Swapping side chains on a nanobody against ferrous iron transport protein A

The starting design is a 115-residue nanobody (VHH), modelled with all three CDRs against a largely hydrophobic patch of ferrous iron transport protein A from Flavobacterium. Structures and binding effects here are all model predictions, and experiments could show something different.

Target sequence: MSEYNASILKKGQSAQITDINIDEIPLKLIEMGCLPGNDIELIQIAPMGDPLFFNVNDSKVAIRKKTASAIYINQESIK

Starting nanobody: QVQLQESGGGLVQAGGSLRLSCAVSGIIFSLAWLYWYRQAPGKQRELVAIISKSGSTLYADSAKGRFTISRDNTKNTVYLQMDNLKPEDTAVYYCNAQYDLKRYWGQGTQVTVSS

Backbone model:
Amino acid sequence: MSEYNASILKKGQSAQITDINIDEIPLKLIEMGCLPGNDIELIQIAPMGDPLFFNVNDSKVAIRKKTASAIYINQESIK
Amino acid sequence: QVQLQESGGGLVQAGGSLRLSCAVSGIIFSLAWLYWYRQAPGKQRELVAIISKSGSTLYADSAKGRFTISRDNTKNTVYLQMDNLKPEDTAVYYCNAQYDLKRYWGQGTQVTVSS
């Protein structure tokens, strides 16, 4: 099984979230809108390459690459 | 056409219980994520509970230990069991389904908890 996730987005790309691993995602991110059906956009990458800065549901949030890999996206929705 | 119909709201005394139901039609229910939100007067709508398509659950801090979300895929219905209700639980409760990358909202059901 191969699934695309938010950690593979390039700067400026957005995609729609299809699923999340609830056990790997902090509740705070879920409350901010890291949920199936919402868009997630990579805004910027920290100078050291981690964390990643995303826009989710009009909120800006820093997410570690490991955590972003538990946010699954629709490959065909990447734009 | 997708429809979500909440029921089970009403007036209850503090410490009491209510069970909310949301009947869903127009989607393949077993593939949907189901949510309960609530909105008190003058406040922003807030998440209460989530149940994933696989049955995993998550609760907001305000709901933990008192509320239980569940689903019955044979009846296309999601439930919110609310126990030990407090006046601050007073709100309109909304059912929400995510299916096929779209979100659908119910009309809401009023829950009023009197002291």
């Amino acid at each position: 099984m191969s699934e695309y996730n938010a950690s593979i987005l390039k700067k400026g790309q957005s995609a729609q979230i299809t699923d999340i691993n609830i056990d790997e995602i902090p509740l705070k991110l879920i409350e901010m809108g890291c949920l199936p059906g919402n868009d997630i956009e990579l805004i910027q990458i920290a100078p050291m390459g981690d964390p990643l800065f995303f826009n989710v549901n009009d909120s800006k949030v820093a997410i570690r690459k490991k955590t972003a890999s538990a946010i699954y996206i629709n490959q065909e929705s990447i734009k | 056409q997708v429809q979500l119909q909440e029921s089970g709201g009403g007036l209850v005394q503090a410490g009491g219980s209510l069970r909310l139901s949301c009947a869903v039609s127009g989607i393949i229910f077993s593939l949907a994520w189901l949510y309960w939100y609530r909105q008190a007067p003058g406040k922003q709508r807030e998440l209460v509970a989530i149940i994933s398509k696989s049955g995993s659950t998550l609760y907001a801090d305000s709901a933990k230990g008192r509320f239980t979300i569940s689903r019955d895929n044979t009846k296309n219905t999601v439930y919110l069991q609310m126990d030990n209700l407090k006046p601050e639980d007073t709100a309109v409760y909304y059912c929400n389904a995510q299916y096929d990358l779209k979100r659908y909202w119910g009309q809401g059901t009023q829950v009023t908890v009197s002291s």

Numbering runs sequentially along each chain, without an antibody scheme. In CDR1, Trp33 lies against the target's Asp19, Ile20, Ile22 and Pro36, and Tyr35 rests on the target's Leu35. Leu58 in CDR2 covers the target's Ile22, Leu27 and Ile30. In CDR3, Gln98 sits against the target's Pro36, Arg103 hydrogen bonds to that proline's backbone, and Leu101 reaches the target's Gln16. Every swap is in the nanobody and is compared with the template, meaning the best design so far.

W33L is predicted to reduce affinity relative to the starting design. The broad tryptophan ring spans the target's Asp19, Ile20, Ile22 and Pro36, whereas with leucine the model finds no reliable placement for the nanobody. Leucine is still hydrophobic, but its short, forked shape may suit this surface poorly.

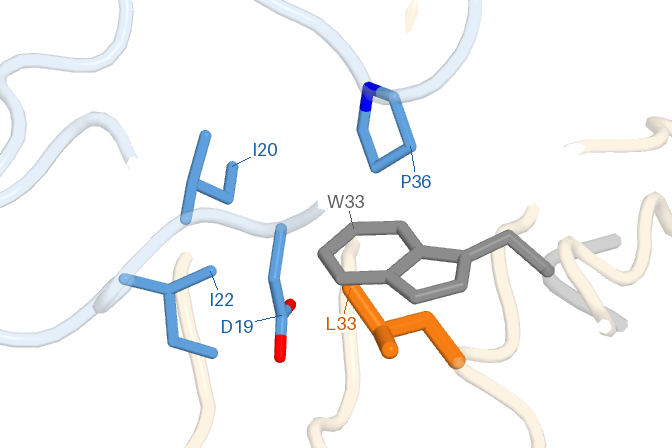
W33L beside the target's Asp19, Ile20, Ile22 and Pro36, with the old side chain gray, the new one orange and target residues blue. In every panel, a dashed line is a polar contact in that particular model; some don't hold up in repeat predictions, and the text doesn't count them.

According to the prediction, Q98N/R103Q binds better than the template. Arg103 gives up its hydrogen bond to the backbone of the target's Pro36, and Gln103 only grazes the target's Leu35 and Asn38. The shorter amide of Asn98 now bonds to that backbone while still resting against the proline. Trp33 loses Pro36, but framework Leu47 gains contact with the target's Ile30 and Glu31, including a hydrogen bond from its backbone to Glu31. The nanobody seems to settle a little differently, though neither swap can be credited alone. Both go into the template.

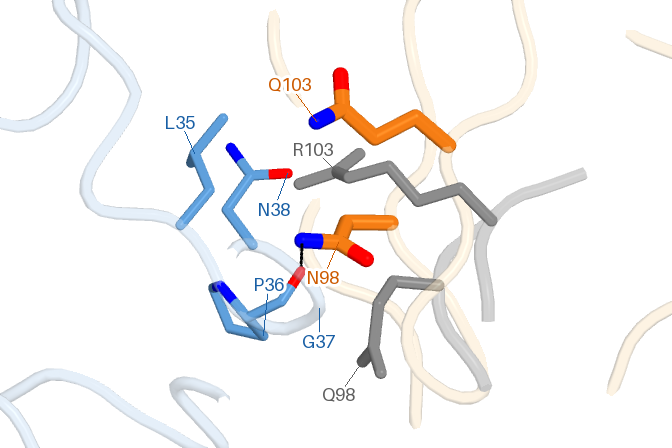
Q98N/R103Q with the target's Leu35, Pro36, Gly37 and Asn38.

When T57L goes into this template, predicted binding declines. Thr57 in CDR2 only brushes the target's Ile22, and the leucine variant has no dependable pose. A larger hydrophobic group beside an isoleucine brings no benefit here, and so faint an original contact does not explain the loss.

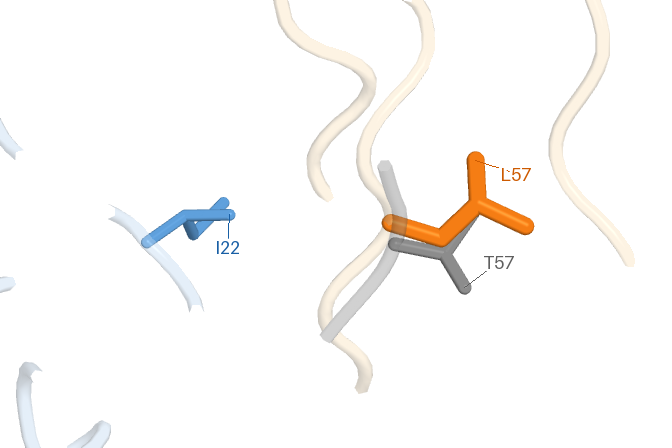
T57L near the target's Ile22.

The I50Y variant is expected to bind far less tightly than the template. Ile50 in CDR2 sits against Ile30 on the target's helix, a pairing of two aliphatic side chains. With tyrosine, the complex cannot be modelled with confidence. A long, rigid ring ending in a hydroxyl is probably hard to accommodate in that nonpolar spot.

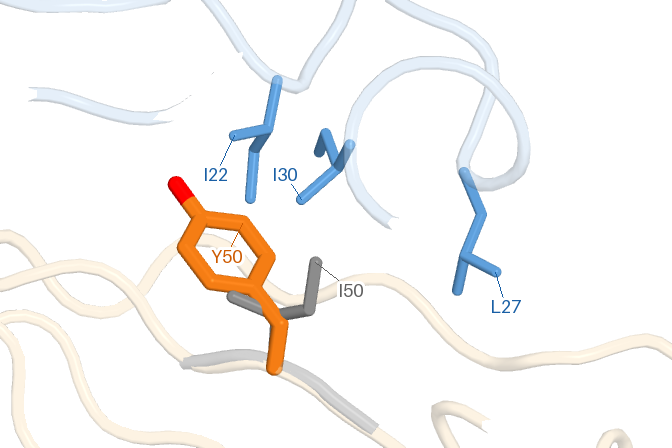
I50Y, laid onto the earlier design's pose, with the target's Ile22, Leu27 and Ile30.

T57K/N98K is predicted to weaken binding. Lys57 skims the target's Ile22 much as threonine does. Lys98 lies against the target's Leu35 and lacks asparagine's hydrogen bond and packing at Pro36. The nanobody's Ile50 picks up the target's Ile22 and its Lys53 forms a salt bridge with the target's Asp19, but Leu47 loses its hold on Ile30 and Glu31. The new salt bridge apparently does not pay for what is lost, although the two swaps cannot be separated.

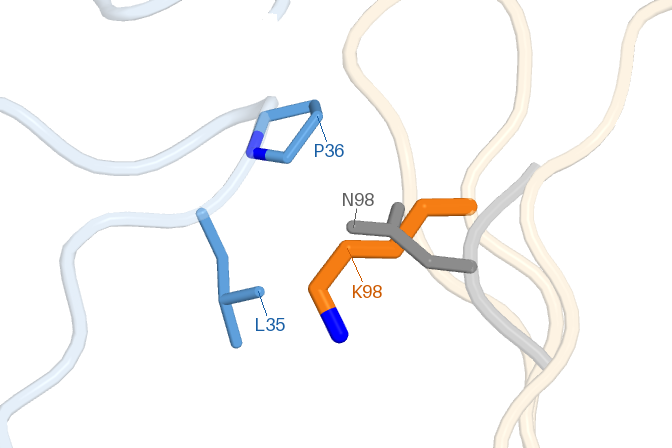
N98K beside the target's Leu35 and Pro36.

The model has Q103H binding much worse than the template. Gln103 has only glancing contact with the target's Leu35 and Asn38, yet histidine leaves the pose uncertain. A stiff ring may fit this edge less well than a flexible amide, but the contacts do not account for so large a drop.

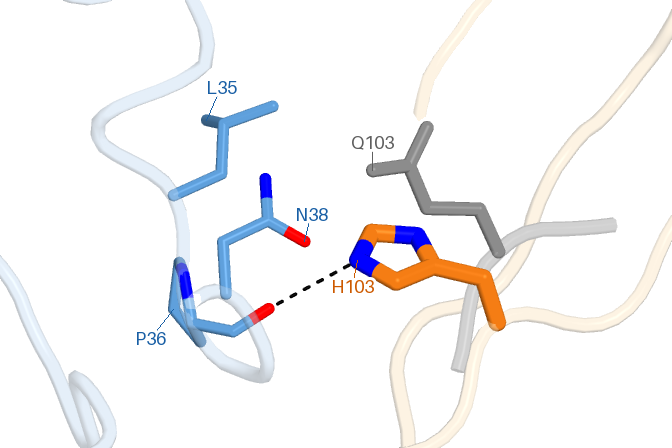
Q103H with the target's Leu35, Pro36 and Asn38.

With Y59W/L101I, computed binding falls sharply. In the template, Tyr59 of CDR2 just reaches the target's Leu27, and Leu101 now lies over the target's Pro36 and Gly37. The variant yields no trustworthy pose. Glycine has no side chain, so a neighbor must fit closely against backbone, and isoleucine's earlier branch point could spoil that fit. The bulkier ring at 59 could equally be responsible.

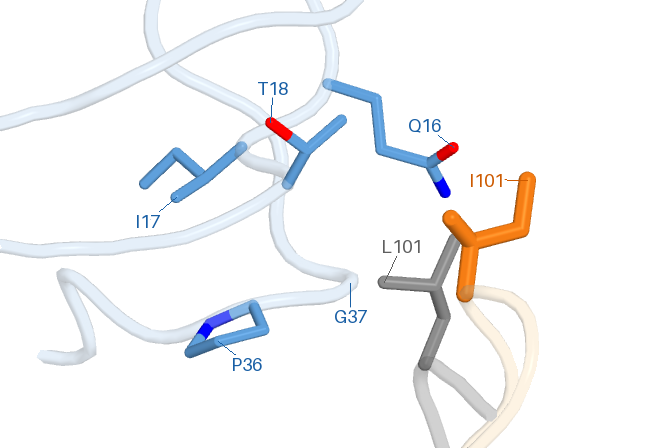
L101I with the target's Gln16, Ile17, Thr18, Pro36 and Gly37.

S56A/L101Y should bind far less tightly than the template, going by the prediction. Ser56 in CDR2 rests against the target's Ile22, and alanine removes its hydroxyl, while tyrosine replaces the leucine over Pro36 and Gly37 with a large ring. No convincing complex emerges. Either the lost polar group or the added bulk might be the cause.

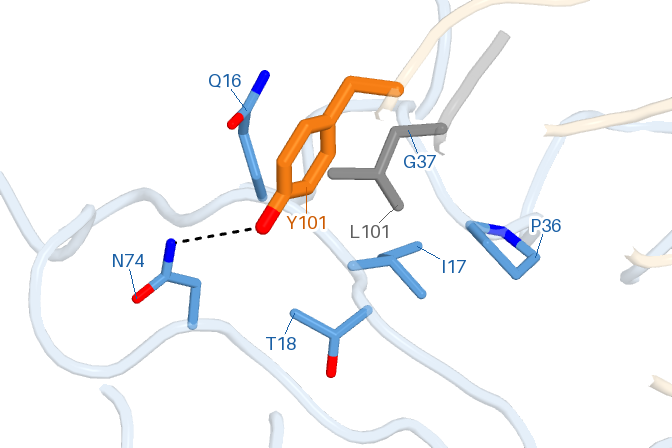
L101Y with the target's Gln16, Ile17, Thr18, Pro36, Gly37 and Asn74.

Q103M is predicted to lower affinity. Methionine keeps roughly the reach and flexibility of glutamine but drops the amide, and the light touch on the target's Leu35 and Asn38 gives way to an uncertain pose. Together with histidine, this suggests a preference for a side chain that is both flexible and polar, though no hydrogen bond from Gln103 is seen to support that reading.

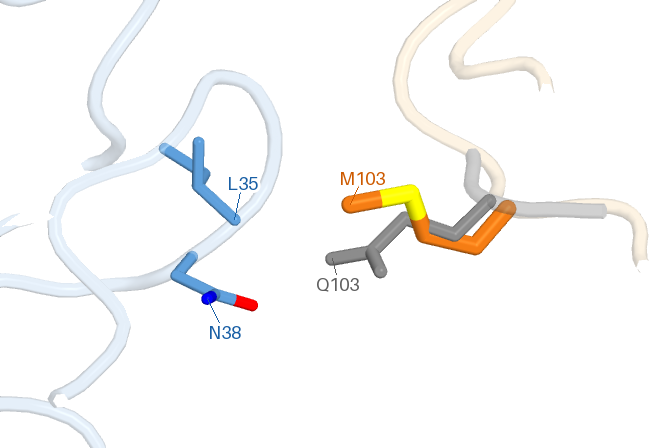
Q103M near the target's Leu35 and Asn38.

According to the model, Y59V binds far worse than the template. Tyr59 makes only marginal contact with the target's Leu27, so the interface says little about why valine leaves the nanobody without a settled position. Tyrosine may help support the nanobody's own structure around CDR2. That would also fit the earlier tryptophan result, where a second swap clouds the picture.

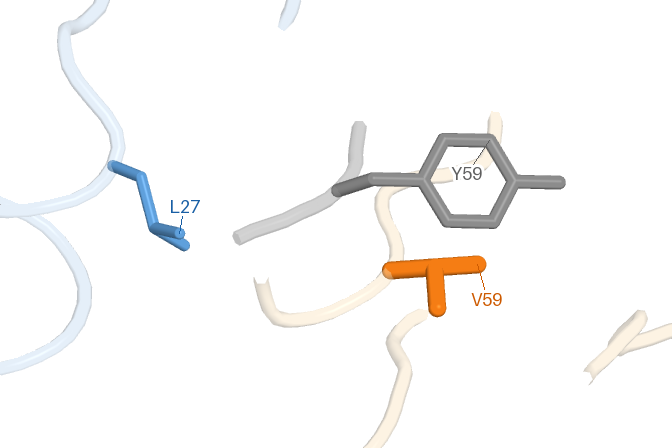
Y59V near the target's Leu27.

When L58E is introduced, predicted binding drops. Leu58 bridges the target's Ile22 and Leu27. Glutamate keeps Ile22, loses Leu27 and brings its negative charge close to the target's Asp23. Elsewhere, the nanobody's Ile50 gains Leu27 and its Ser56 loses Ile22. The likely cost is poorer hydrophobic cover combined with repulsion between two acids.

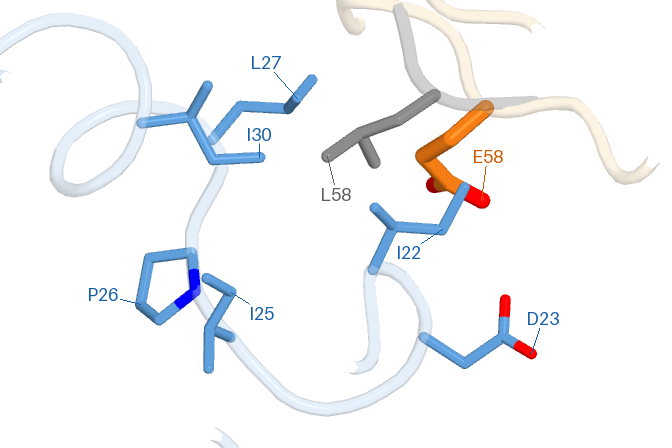
L58E with the target's Ile22, Asp23, Ile25, Pro26, Leu27 and Ile30.

The Y35L variant is expected to bind far more tightly than the template. The nanobody's Tyr35 presses against the target's Leu35, whereas the new leucine hardly reaches it, and no new contact appears to explain the gain. Perhaps the tyrosine is too bulky, or its hydroxyl is awkward beside a nonpolar surface, and removing it lets the surrounding interface sit more comfortably. Y35L joins Q98N/R103Q in the template.

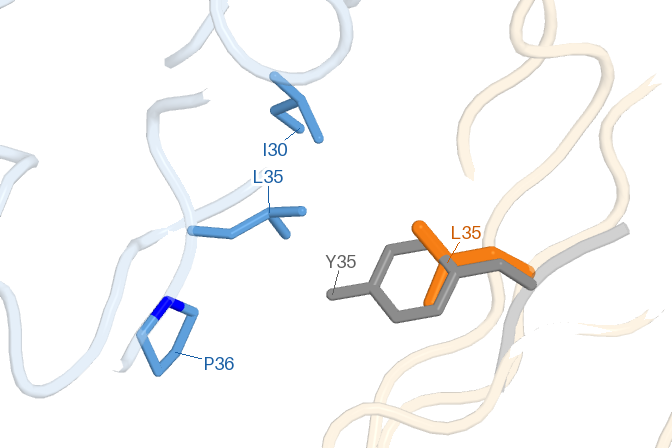
The nanobody's Y35L with the target's Ile30, Leu35 and Pro36.

I50K/L101F is predicted to reduce affinity greatly. Lysine puts a charge where Ile50 meets the target's Ile30, phenylalanine puts a ring where Leu101 covers the target's Pro36 and Gly37, and the model cannot place the result reliably. Burying a charge is usually costly, which would agree with the tyrosine result in suggesting that position 50 prefers a compact hydrophobe. The blame could also lie at 101, which has only been changed alongside other swaps.

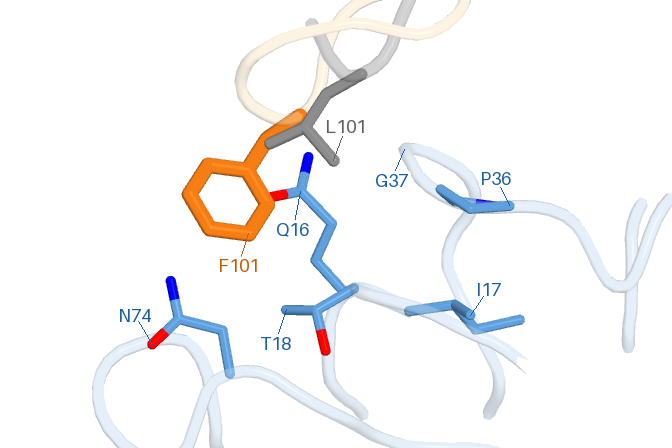
L101F with the target's Gln16, Ile17, Thr18, Pro36, Gly37 and Asn74.

By the prediction, T57P binds about as well as the template. Threonine's faint contact with the target's Ile22 disappears, and proline makes no consistent contact of its own. That touch therefore seems dispensable, and the backbone appears to tolerate proline's constraint. Leucine and lysine are both longer, so compactness may matter here. The template keeps Thr57.

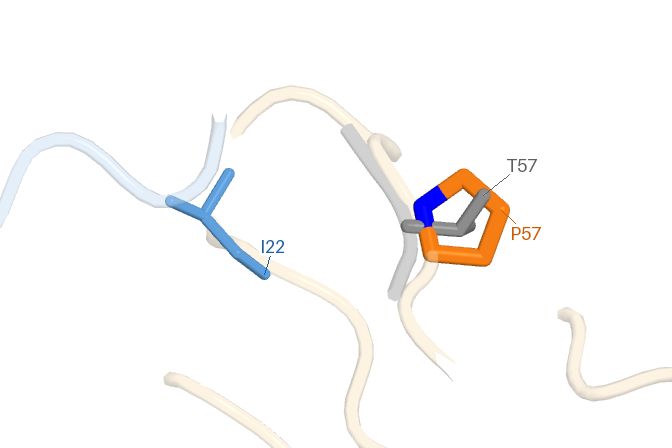
T57P near the target's Ile22.

When W33M goes in, predicted binding improves. In this template Trp33 contacts the target's Ile20 and Ile22. Methionine keeps only Ile20, while the nanobody's Ser56 gains a hydrogen bond to the target's Asp23. A slim, unbranched chain may reach Ile20 in a way leucine cannot, while leaving CDR2 room to adjust. Leucine was tried in the starting design, however, so the surrounding swaps could also account for the difference. W33M is carried forward.

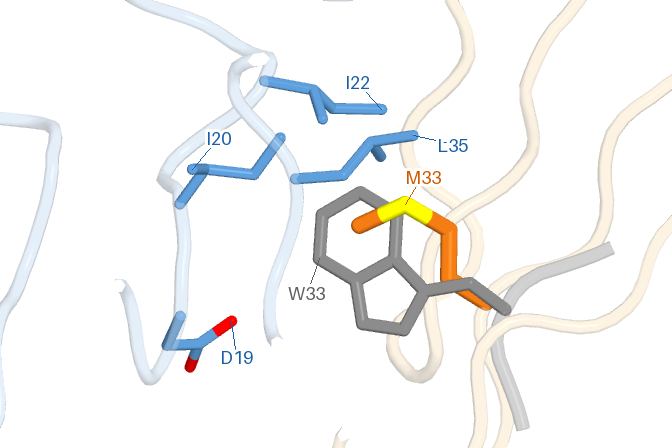
W33M with the target's Asp19, Ile20, Ile22 and Leu35.

S52G/N98D is expected to bind far less tightly than the template. Ser52 in CDR2 lies against the target's Ile22, and glycine removes that side chain and may loosen the loop. Asn98 hydrogen bonds to the backbone of the target's Pro36, where the only available partner is the carbonyl oxygen. Aspartate has a similar shape but normally no hydrogen to donate. The variant has no credible pose, and either change could plausibly be the reason.

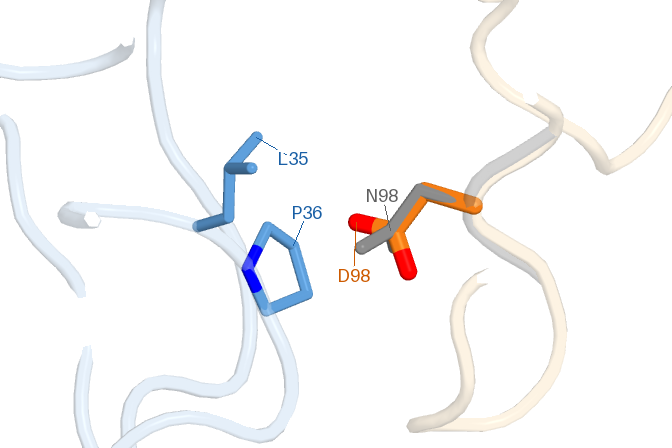
N98D, laid onto the earlier design's pose, with the target's Leu35 and Pro36.

The best design overall is W33M/Y35L/Q98N/R103Q, which has a confidently modelled interface and is predicted to bind far better than the starting nanobody.

Its sequence: QVQLQESGGGLVQAGGSLRLSCAVSGIIFSLAMLLWYRQAPGKQRELVAIISKSGSTLYADSAKGRFTISRDNTKNTVYLQMDNLKPEDTAVYYCNANYDLKQYWGQGTQVTVSS

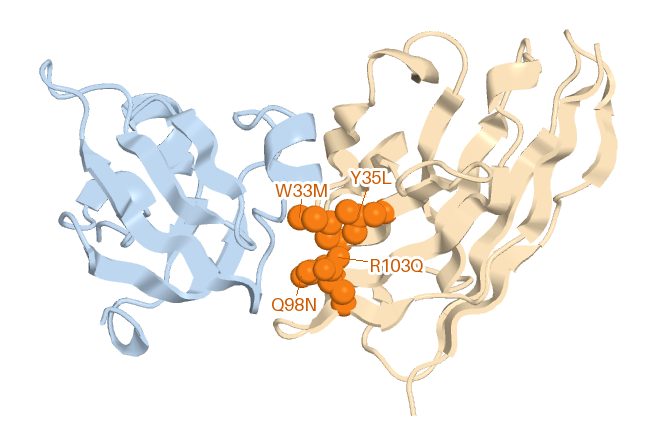
The whole final complex, with the target pale blue, the nanobody pale orange and the side chains that differ from the start shown as orange spheres.

For this target, the predictions favor moderately sized hydrophobic side chains over its nonpolar surface. The nanobody's Leu47, Ile50 and Leu58 together cover the target's Ile22, Leu27 and Ile30, with Leu47 also making a backbone hydrogen bond to Glu31. Met33 meets the target's Ile20, and Leu101 lies across its Thr18, Pro36 and Gly37. At the nanobody's position 35, leucine is strongly favored over tyrosine despite making less contact.

The favored polar groups are small and neutral: Asn98 as a donor to the target's Pro36 backbone, and Ser52 and Ser56 against its Ile22, with Ser56 also bonding to Asp23. The evidence for those three, as for Leu101, comes only from paired swaps. The models also favor keeping Tyr59, Gln103 and a compact residue at 57, although all three hardly contact the target. They argue against a bulky ring or, less certainly, a charge at 50, and against an acid at 58 next to the target's Asp23. The nanobody's Glu46 also sits near the target's Glu31, a like-charge pairing that these designs leave untested.